The binder, a nanobody, covers a mostly helical surface in the C-terminal half of TnpV, a protein from Bacillota. All structures and binding effects here come from computation, not experiment.

Target: MKRKTKKINNHYVVDEIINHDENGYSGEAIELLAKFENYYEDLVSRQEAIIKEMDKLKAENKTNTVKFKQLFANKLNNSANLLILKQFGIH

Starting binder: QVQLQESGGGLVQAGGSLRLSCAASGSISGVNLIGWYRQAPGKQREFVAISIEGEIEYAGSVKGRFTISRDNAKNTVYLQMNSLEPEDTAVYYCNVLKNAQFYWGQGTQVTVSA

This is the structural model for those sequences.
């Protein structure tokens, strides 16, 4: 992956052509940003689904099952990714 | 860099209690992911208790008997273990996520006799 931004005077700029038309701005840097946004939204959505399924198993008293343990591990994994992103100011 | 050291393990009879401590070399006040794990001989390491942004999850086998907590002023994480059973015998480890990295302690032995 090639870096699309560089730091100038305490903020970042794109060093590549950005096109502008009636629909907005476009370019390779914009496409890359959208991929990061899609990843972040997918991670949040998956975490919500995991929590909901874990809550169902808790209500059914099924927390000592292979399924619950797998959900627990997946929740931990996704939470770590979200917390790491938060350390970079992505939240 | 964070160094973690567990203590408070030992030999206890079934039905007894122990409190494990996990001392950190630096501040944990901003740490949002802390956990306790255990590994019995010949088994894989398993989750015991984890706190993620203040929300706590327990393994089903320890729920209602074990409690995770922290004291930010002492830079210490705790695991209170009540109603101990021989099946709780294991090396117990703590971990934290800080500065985008996981740090682990070296473990403390807990042995529960019948």
């Amino acid at each position: 992956m090639k870096r699309k931004t560089k730091k100038i005077n305490n903020h970042y700029v794109v060093d590549e052509i950005i096109n502008h038309d009636e629909n907005g701005y476009s370019g390779e840097a914009i496409e890359l940003l959208a991929k990061f946004e899609n990843y972040y939204e997918d991670l949040v959505s998956r975490q919500e689904a995991i929590i909901k399924e874990m809550d169902k198993l808790k209500a059914e008293n099924k927390t000592n099952t292979v399924k619950f343990k797998q959900l627990f591990a997946n929740k931990l994994n996704n939470s770590a990714n979200l917390l790491i992103l938060k350390q970079f100011g992505i939240h | 860099q964070v160094q973690l050291q567990e203590s408070g393990g030992g030999l206890v009879q079934a039905g007894g209690s122990l409190r494990l401590s996990c001392a950190a070399s630096g501040s944990i006040s901003g740490v949002n992911l802390i956990g306790w794990y255990r590994q019995a001989p010949g088994k894989q390491r398993e989750f015991v208790a984890i706190s993620i942004e203040g929300e706590i999850e327990y393994a089903g086998s320890v729920k209602g008997r074990f409690t995770i907590s922290r004291d930010n002023a002492k830079n210490t994480v705790y695991l209170q273990m009540n109603s101990l059973e021989p099946e709780d015998t294991a090396v117990y480890y703590c971990n934290v996520l800080k500065n985008a990295q996981f740090y682990w302690g070296q473990g403390t032995q807990v042995t529960v006799s019948a």

Numbering is sequential along each chain, with no antibody scheme. Each mutation alters the binder and is compared with the parent, the best design so far.

## Mutant 1

The starting binder has no reliable pose, so the partners of Tyr58 in CDR2 are unknown. Is Tyr58Arg predicted to make it engage the target more strongly?

Result: No, about as strongly. Exchanging a ring for a positive charge leaves the pose unresolved, and the parent stays.

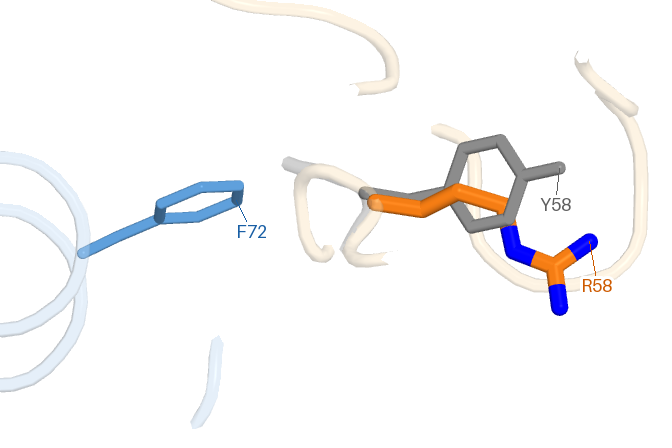
Tyr58Arg near target Phe72, with the old side chain gray, the new one orange and target residues blue. Each close-up shows one of several predicted models, with close polar atoms joined by dashes; some don't hold up in repeat predictions, and the text doesn't count them.

## Mutant 2

Leu33, in CDR1, likewise has no established partners. Does Leu33Asn help or hurt predicted binding?

Result: It hurts. Losing a hydrophobic side chain may matter, but the pose is too uncertain to tell.

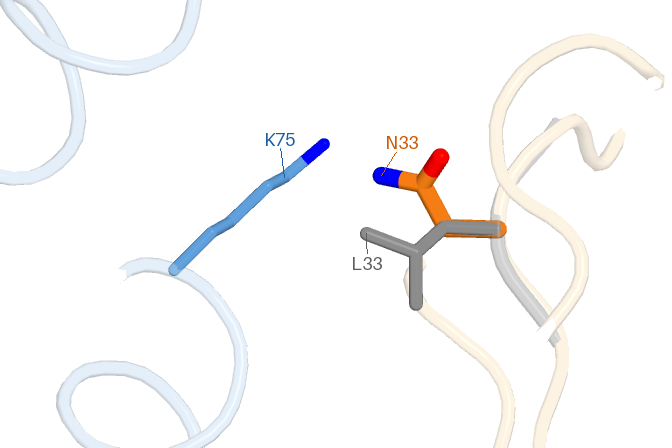
Leu33Asn near target Lys75.

## Mutant 3

Glu53Phe in CDR2 and Leu97Trp in CDR3 put aromatic rings at positions whose contacts are unknown. Would the binder be expected to hold on more firmly?

Result: No, less firmly. No dependable pose emerges to explain why.

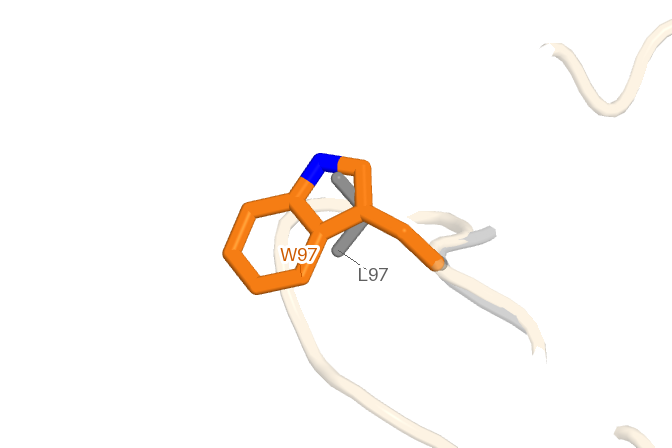
Leu97Trp, with no target residue close enough to draw.

## Mutant 4

Glu57Thr removes a CDR2 charge and Phe102Tyr adds a CDR3 hydroxyl, again without known partners. What is the predicted effect?

Result: Unfavourable: binding suffers. The binder still cannot be placed, and either mutation could be responsible.

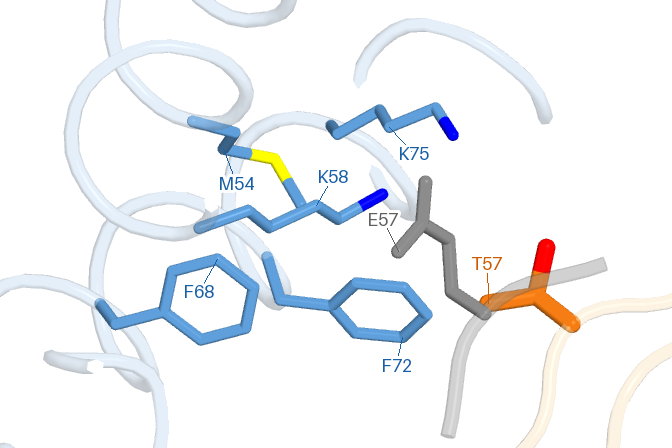
Glu57Thr near target Met54, Lys58, Phe68, Phe72 and Lys75.

## Mutant 5

Glu57Asn and Tyr58Leu replace CDR2 neighbours with no assigned contacts. Do they give better predicted affinity than the parent has?

Result: No, poorer affinity, with the pose still unsettled. Losing the charge at 57 is a possible link with the previous mutant.

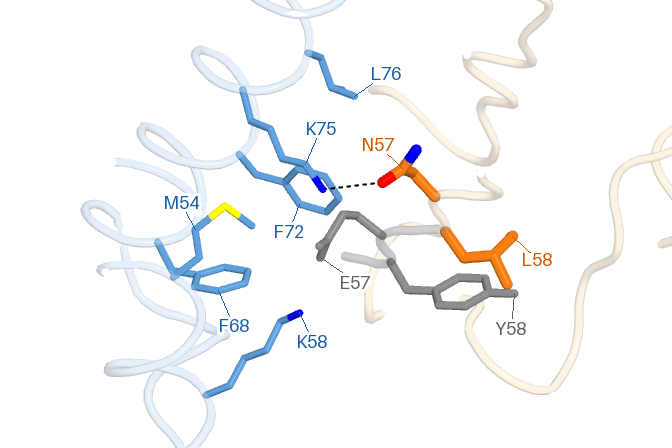
Glu57Asn and Tyr58Leu near target Met54, Lys58, Phe68, Phe72, Lys75 and Leu76.

## Mutant 6

Ile50Val trims a CDR2 side chain and Ala100Phe enlarges one in CDR3; neither old residue has known partners. Will the modelled binder engage more strongly?

Result: Yes, more strongly, and a credible pose appears. Val50 meets target Phe72, while Phe100 lies against target Ile84, Gln87 and Phe88. The ring plausibly covers a hydrophobic patch beyond alanine's reach, though the two mutations cannot be separated. This becomes the parent.

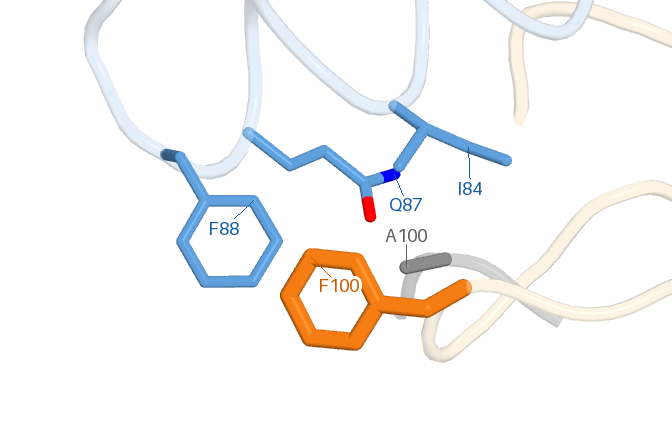
Ala100Phe beside target Ile84, Gln87 and Phe88.

## Mutant 7

In CDR2, Ile52 rests against target Phe72 and Ser79, and Glu55 grazes target Lys75. Do Ile52Tyr and Glu55Asp help or hurt predicted binding?

Result: They hurt badly, and the pose becomes unreliable. Tyrosine may crowd the helix, or the shorter aspartate may fall short of the lysine.

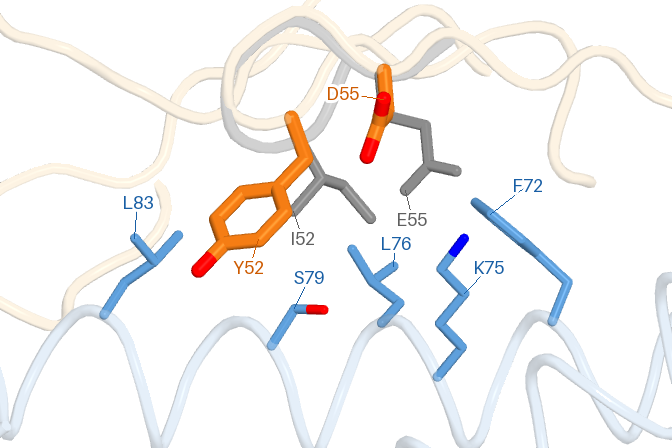
Ile52Tyr and Glu55Asp with target Phe72, Lys75, Leu76, Ser79 and Leu83.

## Mutant 8

Leu97 contacts target Ala80, Leu83 and Ile84. With Leu97Phe, would the binder be expected to grip more firmly?

Result: No, about as firmly as before. Phe97 keeps Ala80 and Ile84 but loses Leu83, and the binder's Leu33 and Phe102 lose Ala80. The ring seems to fit at its neighbours' expense. The parent stays.

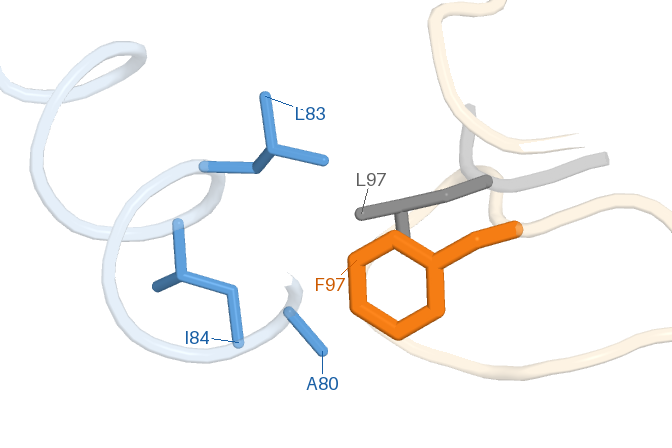
Leu97Phe beside target Ala80, Leu83 and Ile84.

## Mutant 9

Glu55 brushes target Lys75, and Phe102 covers target Ala80. How do Glu55Gly and Phe102Asp affect computed binding?

Result: Very unfavourably, leaving no trustworthy pose. A charge against a nonpolar surface is probably costly, although glycine could also loosen CDR2.

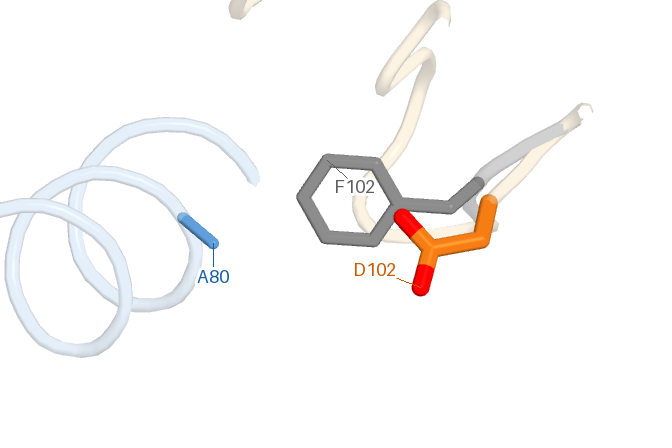
Phe102Asp with target Ala80.

## Mutant 10

Ile52 touches target Phe72 and Ser79. Does Ile52Gln improve predicted affinity?

Result: No, affinity is far poorer and the pose is lost. This single mutation suggests that a flexible, polar amide cannot replace compact hydrocarbon beside the target's ring.

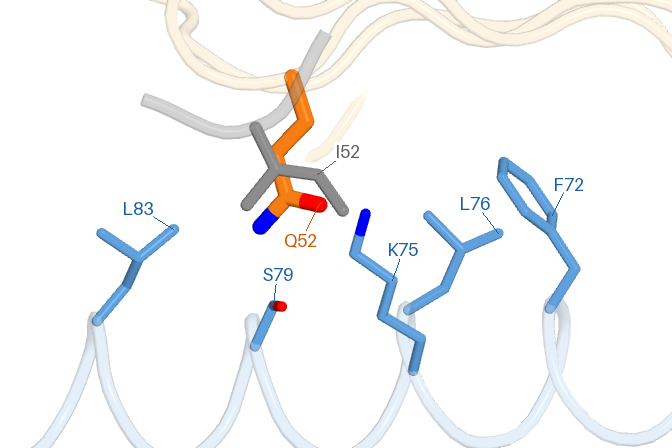
Ile52Gln with target Phe72, Lys75, Leu76, Ser79 and Leu83.

## Mutant 11

Phe102 sits against target Ala80. Is Phe102Val predicted to make the binder engage more strongly?

Result: No, much less strongly, with no secure placement. Valine is hydrophobic too, so the ring's size and shape probably matter.

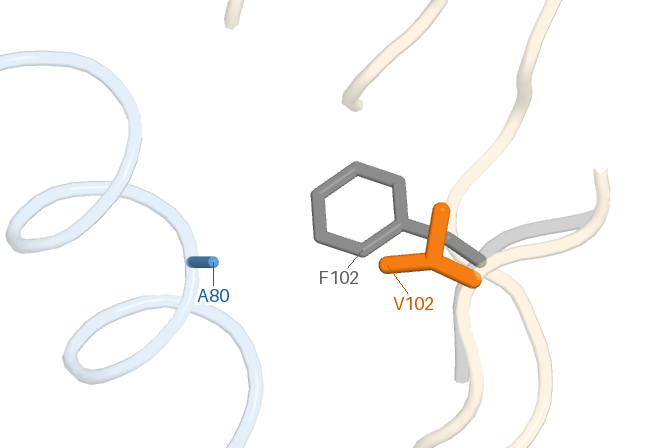
Phe102Val with target Ala80.

## Mutant 12

Leu33 contacts target Leu76, Ala80 and Leu83, while Ile52 meets target Phe72 and Ser79. Do Leu33Tyr and Ile52Leu help or hurt in the model?

Result: They hurt greatly, and the pose is no longer dependable. Tyrosine may be too bulky, or leucine may branch in the wrong place.

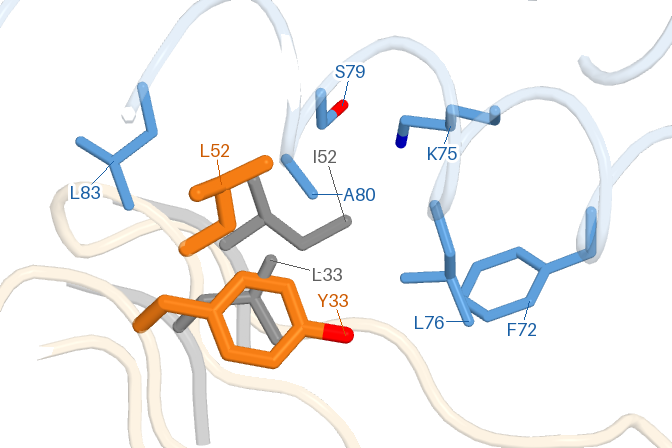
Leu33Tyr and Ile52Leu with target Phe72, Lys75, Leu76, Ser79, Ala80 and Leu83.

## Mutant 13

Val50 touches target Phe72, and Phe100 covers target Ile84, Gln87 and Phe88. Would Val50Ile with Phe100Leu be expected to hold the target more firmly?

Result: No, far less firmly, and the pose is uncertain again. This supports the Val50 and Phe100 pairing without showing which matters more.

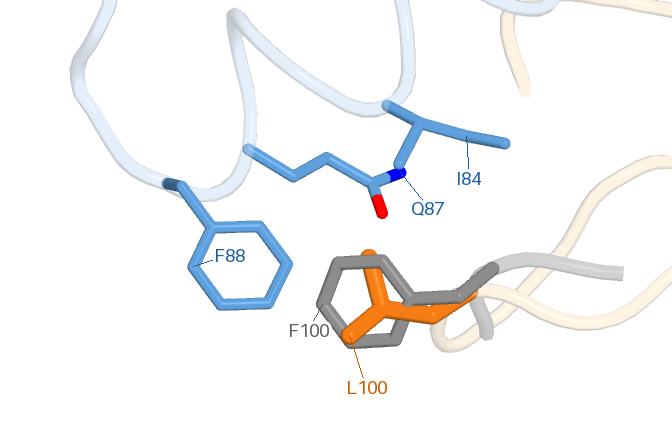
Phe100Leu with target Ile84, Gln87 and Phe88.

## Mutant 14

Leu33 and Leu97 share target Ala80 and Leu83; Leu33 also reaches Leu76, and Leu97 reaches Ile84. What is the predicted effect of Leu33Ile with Leu97Phe?

Result: Favourable: binding improves. Ile33 keeps leucine's partners and adds target Ser79, while Phe97 retains all three of its own. The binder's Glu57 gains Phe68 and Phe102 gains Leu76, though Ile52 loses Ser79. Since Leu97Phe alone is neutral, Ile33 appears to make the difference, perhaps by accommodating the ring. Both mutations enter the parent.

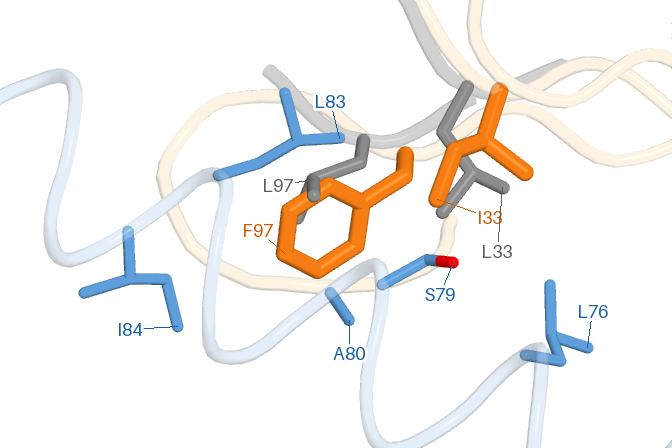
Leu33Ile and Leu97Phe beside target Leu76, Ser79, Ala80, Leu83 and Ile84.

## Mutant 15

Glu57 lies against target Met54, Phe68 and Phe72 and forms a salt bridge with target Lys58. Does Glu57Met give better computed affinity?

Result: No, far poorer affinity, without a convincing pose. Methionine could suit the nonpolar neighbours but cannot pair with lysine, so the charge is probably important. Both earlier mutants lacking it also fared worse.

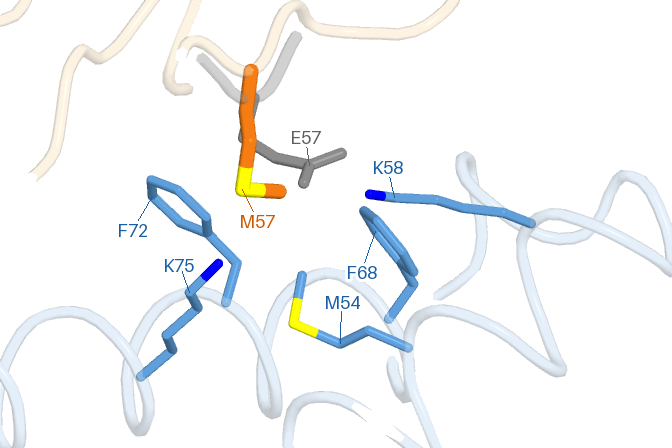
Glu57Met with target Met54, Lys58, Phe68, Phe72 and Lys75.

## Mutant 16

Asn32, in CDR1, touches target Leu83. Will Asn32Met let the modelled binder engage more strongly?

Result: Yes, more strongly. Met32 has the same partner, and the binder's Ile52 regains target Ser79. A nonpolar chain likely suits leucine better than an amide does. The mutation is kept.

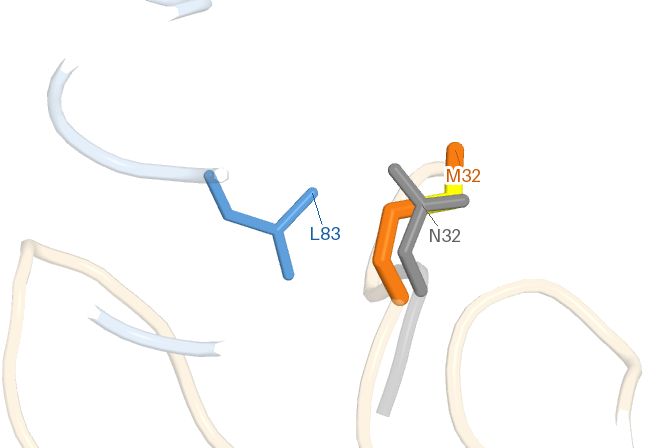
Asn32Met beside target Leu83.

## What the target wants

The best design carries Asn32Met, Leu33Ile, Ile50Val, Leu97Phe and Ala100Phe. It is predicted to bind far better than the start, with moderate confidence in its interface.

Final binder: QVQLQESGGGLVQAGGSLRLSCAASGSISGVMIIGWYRQAPGKQREFVAVSIEGEIEYAGSVKGRFTISRDNAKNTVYLQMNSLEPEDTAVYYCNVFKNFQFYWGQGTQVTVSA

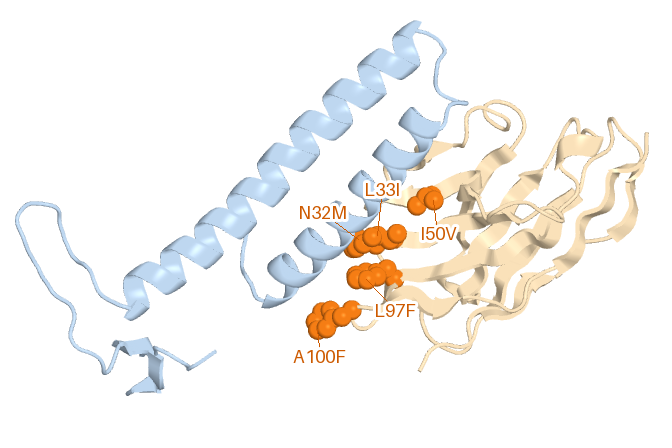
The final complex, target pale blue and binder pale orange, with side chains that differ from the start as orange spheres.

The predictions favor hydrophobic cover along the target helix from Phe72 to Phe88. Compact, branched side chains suit binder positions 33, 50 and 52, with Ile33 spanning target Leu76 to Leu83, and Val50 and Ile52 joining framework Phe47 around target Phe72. Nonpolar Met32 suits target Leu83. In CDR3, Phe100 covers target Ile84, Gln87 and Phe88, and Phe102 meets target Leu76. Phe97 lies on target Ala80 and Ile84, but offers no gain by itself.

Acidic residues flank this core: binder Glu46, Glu55 and Glu57 pair with target Lys69, Lys75 and Lys58, respectively, although only Glu57 is tested alone.

The clearest things to avoid are a polar amide at 33 or 52, a small side chain at 102 and loss of the charge at 57. Paired mutations also caution against tyrosine at 33 or 52, and against giving up Val50 and Phe100 together.